# Designing a minibinder against ATP--cob(I)alamin adenosyltransferase

The target is ATP--cob(I)alamin adenosyltransferase from Pseudomonadota.

Target sequence: MSLDPAIFTVHDIREFPFVVFNQAAATPGYALQWETEMEALLRHGQPFVVVYDQLGTDETHEDRKHRGLWLKHNKEPLGHVCKALISIEPDDVRRAEILAMSGVTVKAFGIAHEVVATGGEALALARRLTAVQG

Starting binder sequence: MKKKKKPLPSAFLDYLEEYIKEGENASEDDRYFLAYQLQEDFKAVYDSLGGSDDYDEIISILKQLSDDTDPEDYKKQYDKLYKLVKKIIKKQ

All structures and binding outcomes here are computed predictions, with no affinity measurements behind them.

## 1. E22F + Y32F

This pair of substitutions is predicted to be severely damaging. In the starting binder, Glu22 on helix 1 grazes target Lys65, and Tyr32 on helix 2 rests against target Lys107 and Ala108. The variant trades a charge for an aromatic ring and removes a hydroxyl, but no reliable binding arrangement emerges to show which matters.

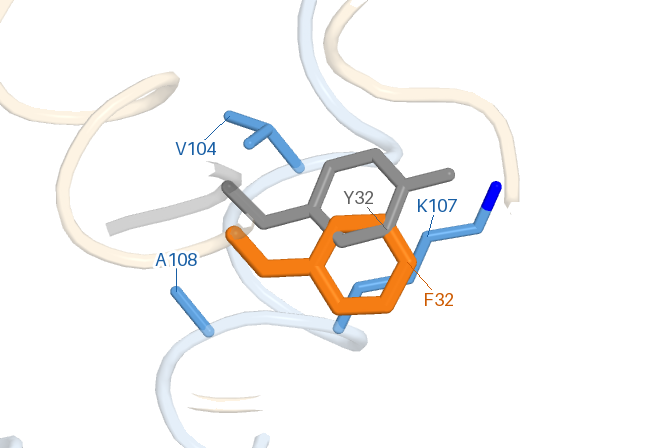
Y32F near target Val104, Lys107 and Ala108, with the old side chain gray, the new one orange and target residues blue. Only one of the repeated predictions is pictured each time, with dashes for its possible hydrogen bonds; the discussion ignores those that don't recur across predictions.

## 2. Y32F + S66E + D67K + D68E

These substitutions are predicted to be damaging. Binder Phe32 and Glu66 preserve their predecessors' contacts, but positions 67 and 68, at the end of helix 3, lose their faint touch on target Lys107. Binder Lys63 also leaves target Ala100. Swapping an acid for a lysine near the positive Lys107 may contribute to the decline.

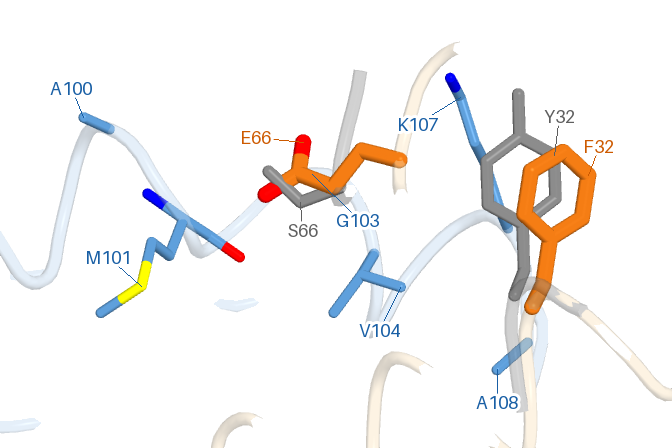
S66E and Y32F with target Ala100, Met101, Val104, Lys107 and Ala108.

## 3. Y55K + I59V + K63V + S66Q

Reworking helix 3 this way is predicted to be highly damaging. The binder adopts a different pose: position 55 leaves target Glu97, and the shorter Val59 only brushes the Met101 that Ile59 packed against. Binder Val63 moves from target Ala100 to Val104 and Lys107, while Gln66 lies against Lys107 and Ala108 without Ser66's backbone hydrogen bond to Lys107. This face of the helix seems to lose its fit.

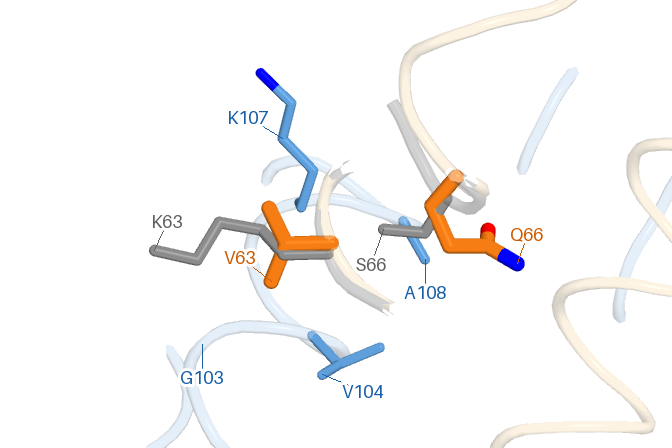
S66Q and K63V near target Val104, Lys107 and Ala108, with the old binder laid onto the new pose.

## 4. Y15D + D41W + D47K + I59Y

The combination is predicted to be damaging. Binder Asp15 stays against target His61 and adds a salt bridge to Arg64, Tyr59 covers target Glu97 as well as Met101, and binder Asp29 pairs with target Lys75. However, Trp41 merely leans on target Arg64, giving up Asp41's salt bridge to it and hydrogen bond to His61. Binder Lys47 loses a light contact with target Arg94. Forfeiting Asp41's polar interactions may outweigh the gains.

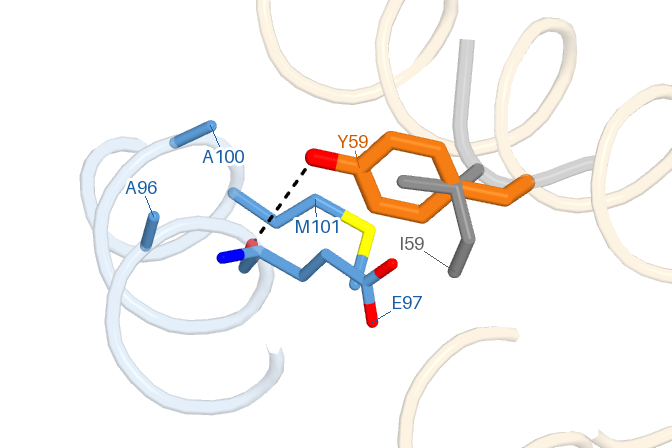
I59Y beside target Ala96, Glu97, Ala100 and Met101.

## 5. E22K + I59A

Here the substitutions are predicted to be very damaging, and the complex cannot be modelled with confidence. Binder Lys22 would put a positive charge near target Lys65, while Ala59 removes most of the side chain that met target Met101. Either repulsion or lost hydrophobic packing could be responsible.

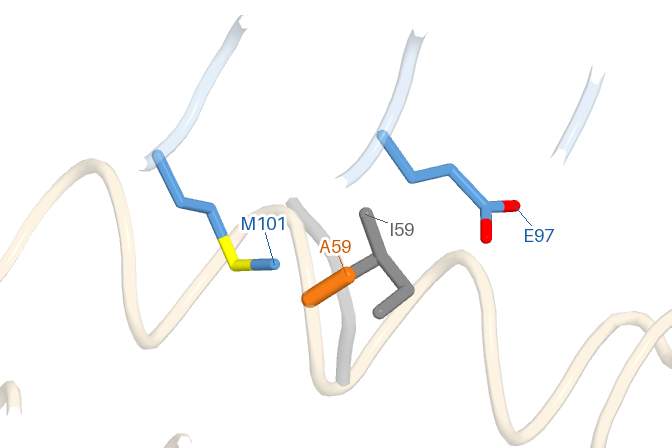
I59A near target Glu97 and Met101, with the variant laid onto the earlier design's pose.

## 6. E40Q + Y55R

This pair is predicted to be advantageous, and the variant becomes the working design. On binder helix 2, Gln40 still packs against target Arg64 but lacks Glu40's salt bridge to Arg67. Binder Arg55 only skims target Glu97, where tyrosine packed, although its charge suits that acidic neighbor.

New hydrogen bonds appear elsewhere, from binder Gln37 to the backbone of target Arg64 and from binder Tyr46 to target Glu97. The benefit may come from this wider adjustment, and neither substitution can be credited alone.

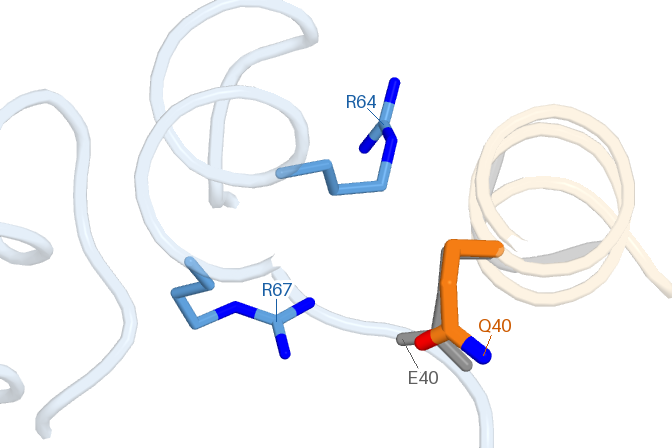
E40Q beside target Arg64 and Arg67.

## 7. Q37D + K43F

Applied to the new working design, these substitutions are predicted to be damaging. Binder Asp37 retains a backbone hydrogen bond with target Arg64 and adds salt bridges to Arg64 and Lys65. Binder Phe43 nestles against target Leu55, Ile98 and Met101, where lysine made only glancing contacts. The interface looks richer, so the contacts do not explain the outcome.

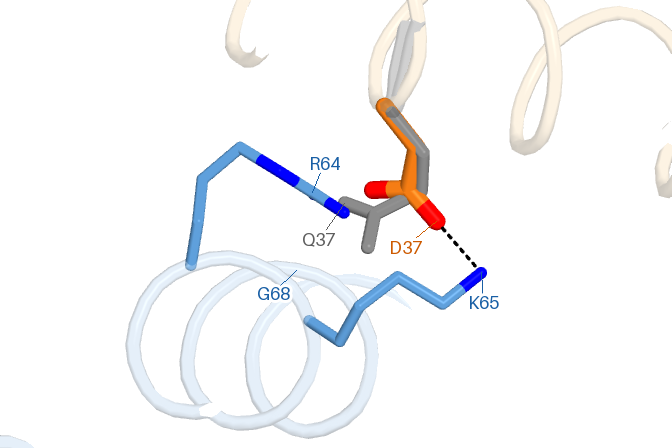
Q37D with target Arg64, Lys65 and Gly68.

## 8. Y32N + F33W + Y36L + A44Y

This set of helix 2 substitutions is predicted to be severely damaging. Binder Phe33 normally lies on target Gly68, Leu69, Lys72 and Phe109; the larger Trp33 reaches Leu71 and Ala108 but leaves Leu69. Binder Leu36 keeps only target Phe109, losing Tyr36's packing on Leu71 and Val104, and Asn32 releases target Ala108. Binder Tyr44 adds target Thr57 to alanine's contact with Arg64. The original aromatic cluster probably fits this largely nonpolar patch better.

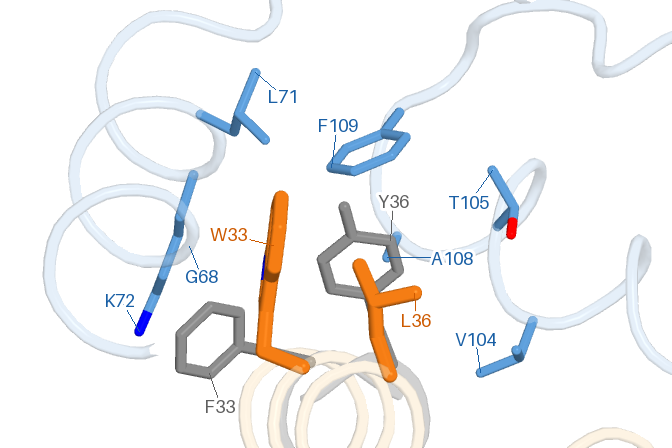
F33W and Y36L among target Gly68, Leu71, Lys72, Val104, Ala108 and Phe109.

## 9. F33E + Y46E

Replacing both rings with glutamate is predicted to be strongly damaging. Binder Glu33 still meets target Lys72 and Phe109 but loses Gly68 and Leu69. In the loop after helix 2, Glu46 forms a salt bridge with target Arg94 at the cost of Tyr46's packing on Leu55, Arg94 and Glu97 and its hydrogen bond to Glu97. Binder Asp67 also loses a salt bridge to target Lys107. Charge appears to be a poor replacement for broad aromatic surfaces here.

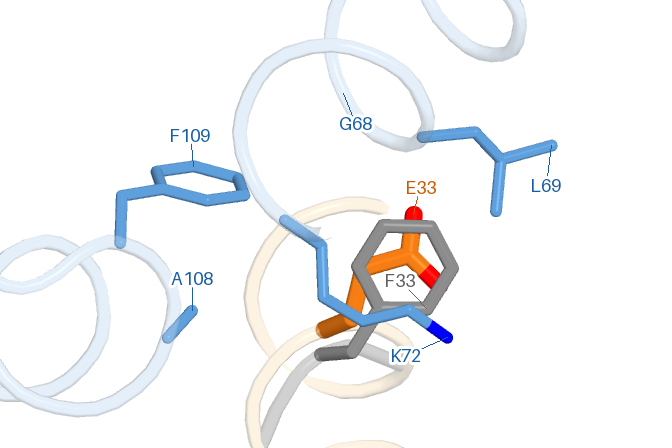
F33E with target Gly68, Leu69, Lys72, Ala108 and Phe109.

## 10. E22Q + D30E + F33V + S66N

The variant's substitutions are predicted to be highly damaging. The binder shifts, and its small Val33 sits on target Lys65 and Leu69, away from Phe109. Binder Glu30 loses Asp30's salt bridge to target Lys72, which binder Asp29 takes over. Binder Gln22 no longer reaches target Lys65, and Asn66 exchanges target Val104 and Lys107 for Ala108. The movement suggests that Phe33 helps hold helix 2 in place, though the other changes may share the blame.

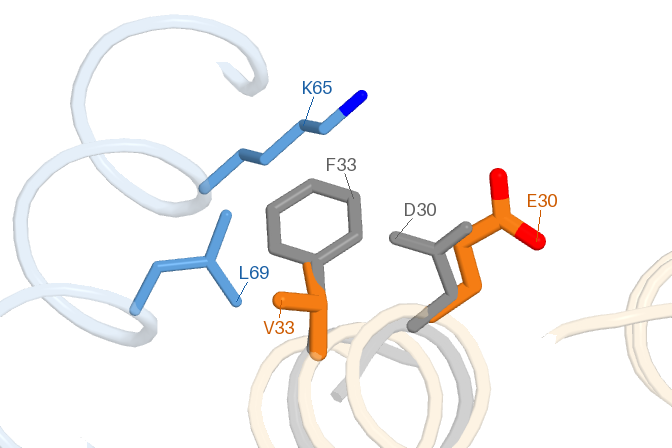
F33V and D30E near target Lys65 and Leu69, with the old binder laid onto the new pose.

## 11. Q40Y + K43Q

These helix 2 substitutions are predicted to be very damaging. Binder Tyr40 keeps the contact with target Arg64 and extends to Leu55, while position 43 remains only loosely engaged. Meanwhile, binder Tyr46 loses target Leu55, and binder Gln37 loses its hydrogen bond to target Arg64. The new ring may be displacing its neighbors.

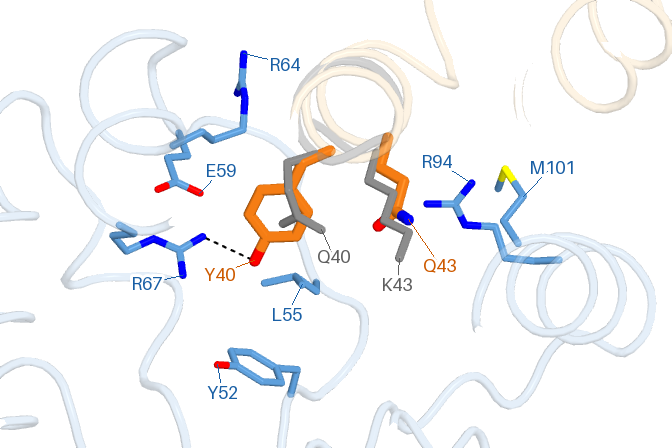
Q40Y and K43Q with target Leu55, Arg64, Arg67, Arg94 and Met101.

## 12. F33N + S66L

The pair is predicted to be severely damaging. Binder Asn33 abandons the phenylalanine's patch for target Lys65. Binder Leu66 rests on target Lys107 and Ala108, losing Val104 and the backbone hydrogen bond. The pose slides much as in variant 10, with binder Asp29 again replacing Asp30 at target Lys72. Both variants shrink position 33 and enlarge position 66, so these effects cannot be separated.

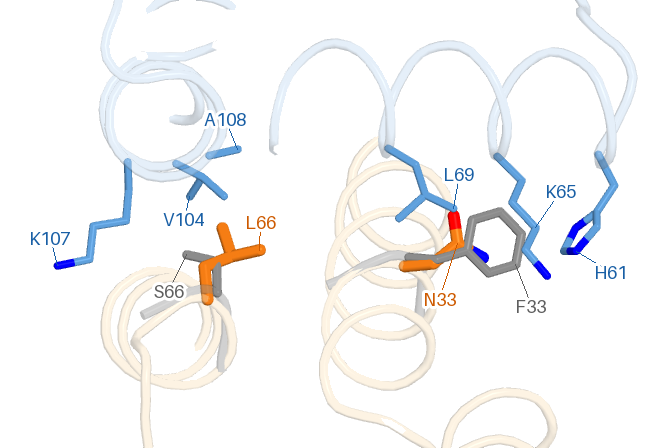
F33N and S66L near target Lys65, Leu69, Val104, Lys107 and Ala108, with the old binder laid onto the new pose.

## 13. Y15N + Q37D + I59R + S66W

Together these are predicted to be strongly damaging, and no dependable pose is found. The variant removes the binder ring that lay on target His61 and puts an acid at position 37, near target Arg64. It also places bulky side chains at binder positions 59 and 66, facing target Glu97 and Val104. Crowding along helix 3 is plausible but unconfirmed.

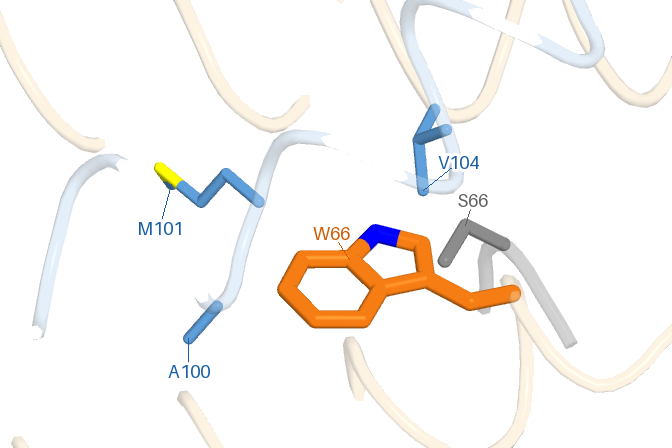
S66W with target Ala100, Met101 and Val104.

## 14. E18A + Q37I + R55E + I59P

This combination is predicted to be highly damaging. Binder Ile37 cannot make glutamine's side-chain hydrogen bonds and only grazes target Arg64 and Lys65. Binder Ala18 loses light contacts with target His61 and Lys65, while Glu55 and Pro59 both leave target Glu97. Binder Gln39 also loses its hydrogen bond to target Met101. Likely liabilities include an acid near Glu97 and a proline, which lacks a backbone NH, within helix 3.

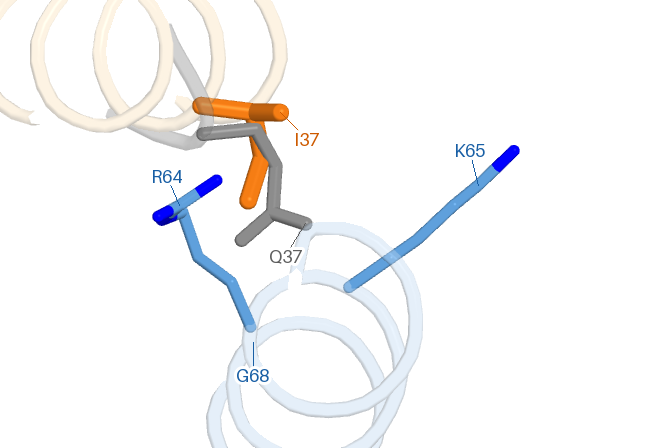
Q37I beside target Arg64, Lys65 and Gly68.

## 15. F33K + Y36N + Y46W + K63E

These substitutions are predicted to be very damaging, leaving the binder's placement uncertain. Polar side chains replace binder Phe33 and Tyr36, which both packed on target Phe109. Binder Trp46 lacks the hydroxyl available to bond with target Glu97, and Glu63 reverses a charge near target Ala100. Loss of the helix 2 rings is a reasonable suspect, consistent with variants 8, 9, 10 and 12.

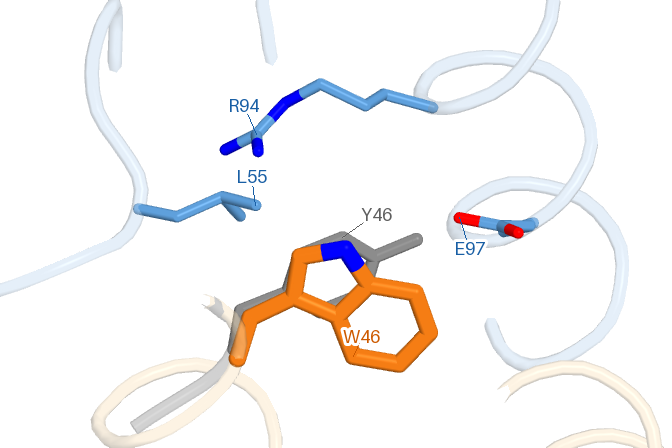
Y46W near target Leu55, Arg94 and Glu97, with the variant laid onto the earlier design's pose.

## 16. K5R + S48D + S52P + D56A

This set is predicted to be advantageous and is carried into the working design. In the binder's N-terminal loop, Arg5 packs against target Asp58 and forms a salt bridge, where Lys5 had no lasting contact. Binder Ala56 removes a negative charge close to target Glu97. Binder Asp48 and Pro52, like the serines they replace, make no persistent target contact.

Elsewhere, binder Glu18 gains a hydrogen bond to target His61, Phe42 replaces Leu62 against target Met101, and Gln37's hydrogen bond disappears. Better charge matching is a plausible explanation, though no substitution is tested alone.

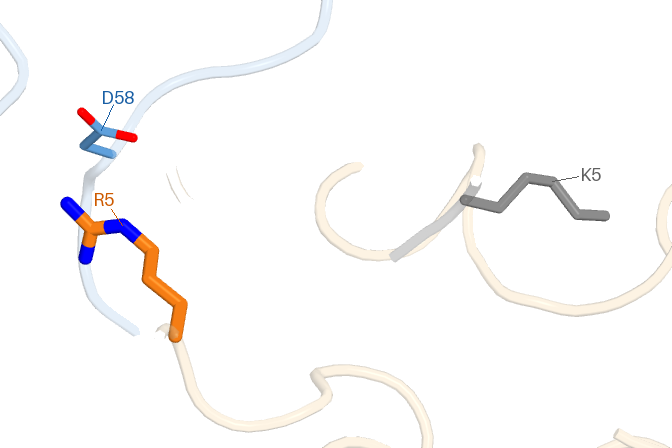
K5R beside target Asp58, with the old binder laid onto the new pose.

## What the predictions favor

The best design overall is variant 16, which carries K5R + E40Q + S48D + S52P + Y55R + D56A and has a confidently modelled interface.

Final binder sequence: MKKKRKPLPSAFLDYLEEYIKEGENASEDDRYFLAYQLQQDFKAVYDDLGGPDDRAEIISILKQLSDDTDPEDYKKQYDKLYKLVKKIIKKQ

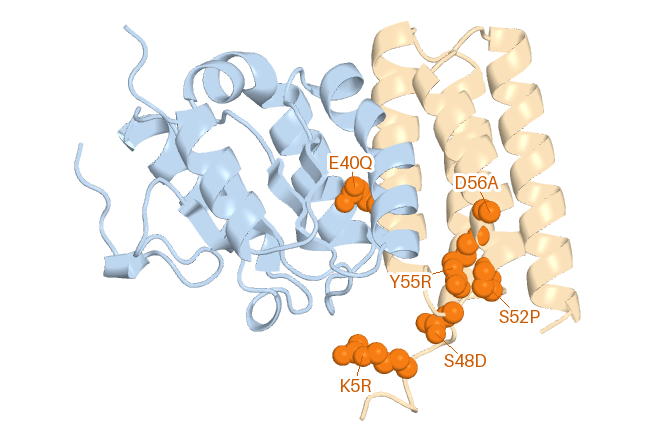
The whole final complex, with the target pale blue, the binder pale orange and side chains that differ from the start as orange spheres.

The predictions favor an aromatic center on binder helix 2: Phe33 over target Gly68, Leu69, Lys72 and Phe109, Tyr36 over Val104 and Phe109, and Tyr32 against Lys107 and Ala108. Binder Tyr46 adds a ring and a hydrogen bond at target Glu97. Around target Met101 and Val104, they favor binder Gln39, nonpolar Phe42 and Ile59, and a small Ser66.

Around this center, they favor binder acids at positions 18, 22, 30, 41 and 47, facing target Lys65, Lys72, Arg64 and Arg94. The best design also has Arg5 opposite target Asp58, neutral Gln40 against Arg64, and no acid at binder positions 55 or 56 near Glu97.

The predictions disfavor replacing Phe33, Tyr36 or Ile59, enlarging Ser66, and putting rings at binder positions 40, 41 or 43, although all these changes come in combinations. Extra salt bridges or packing alone do not ensure better predicted binding.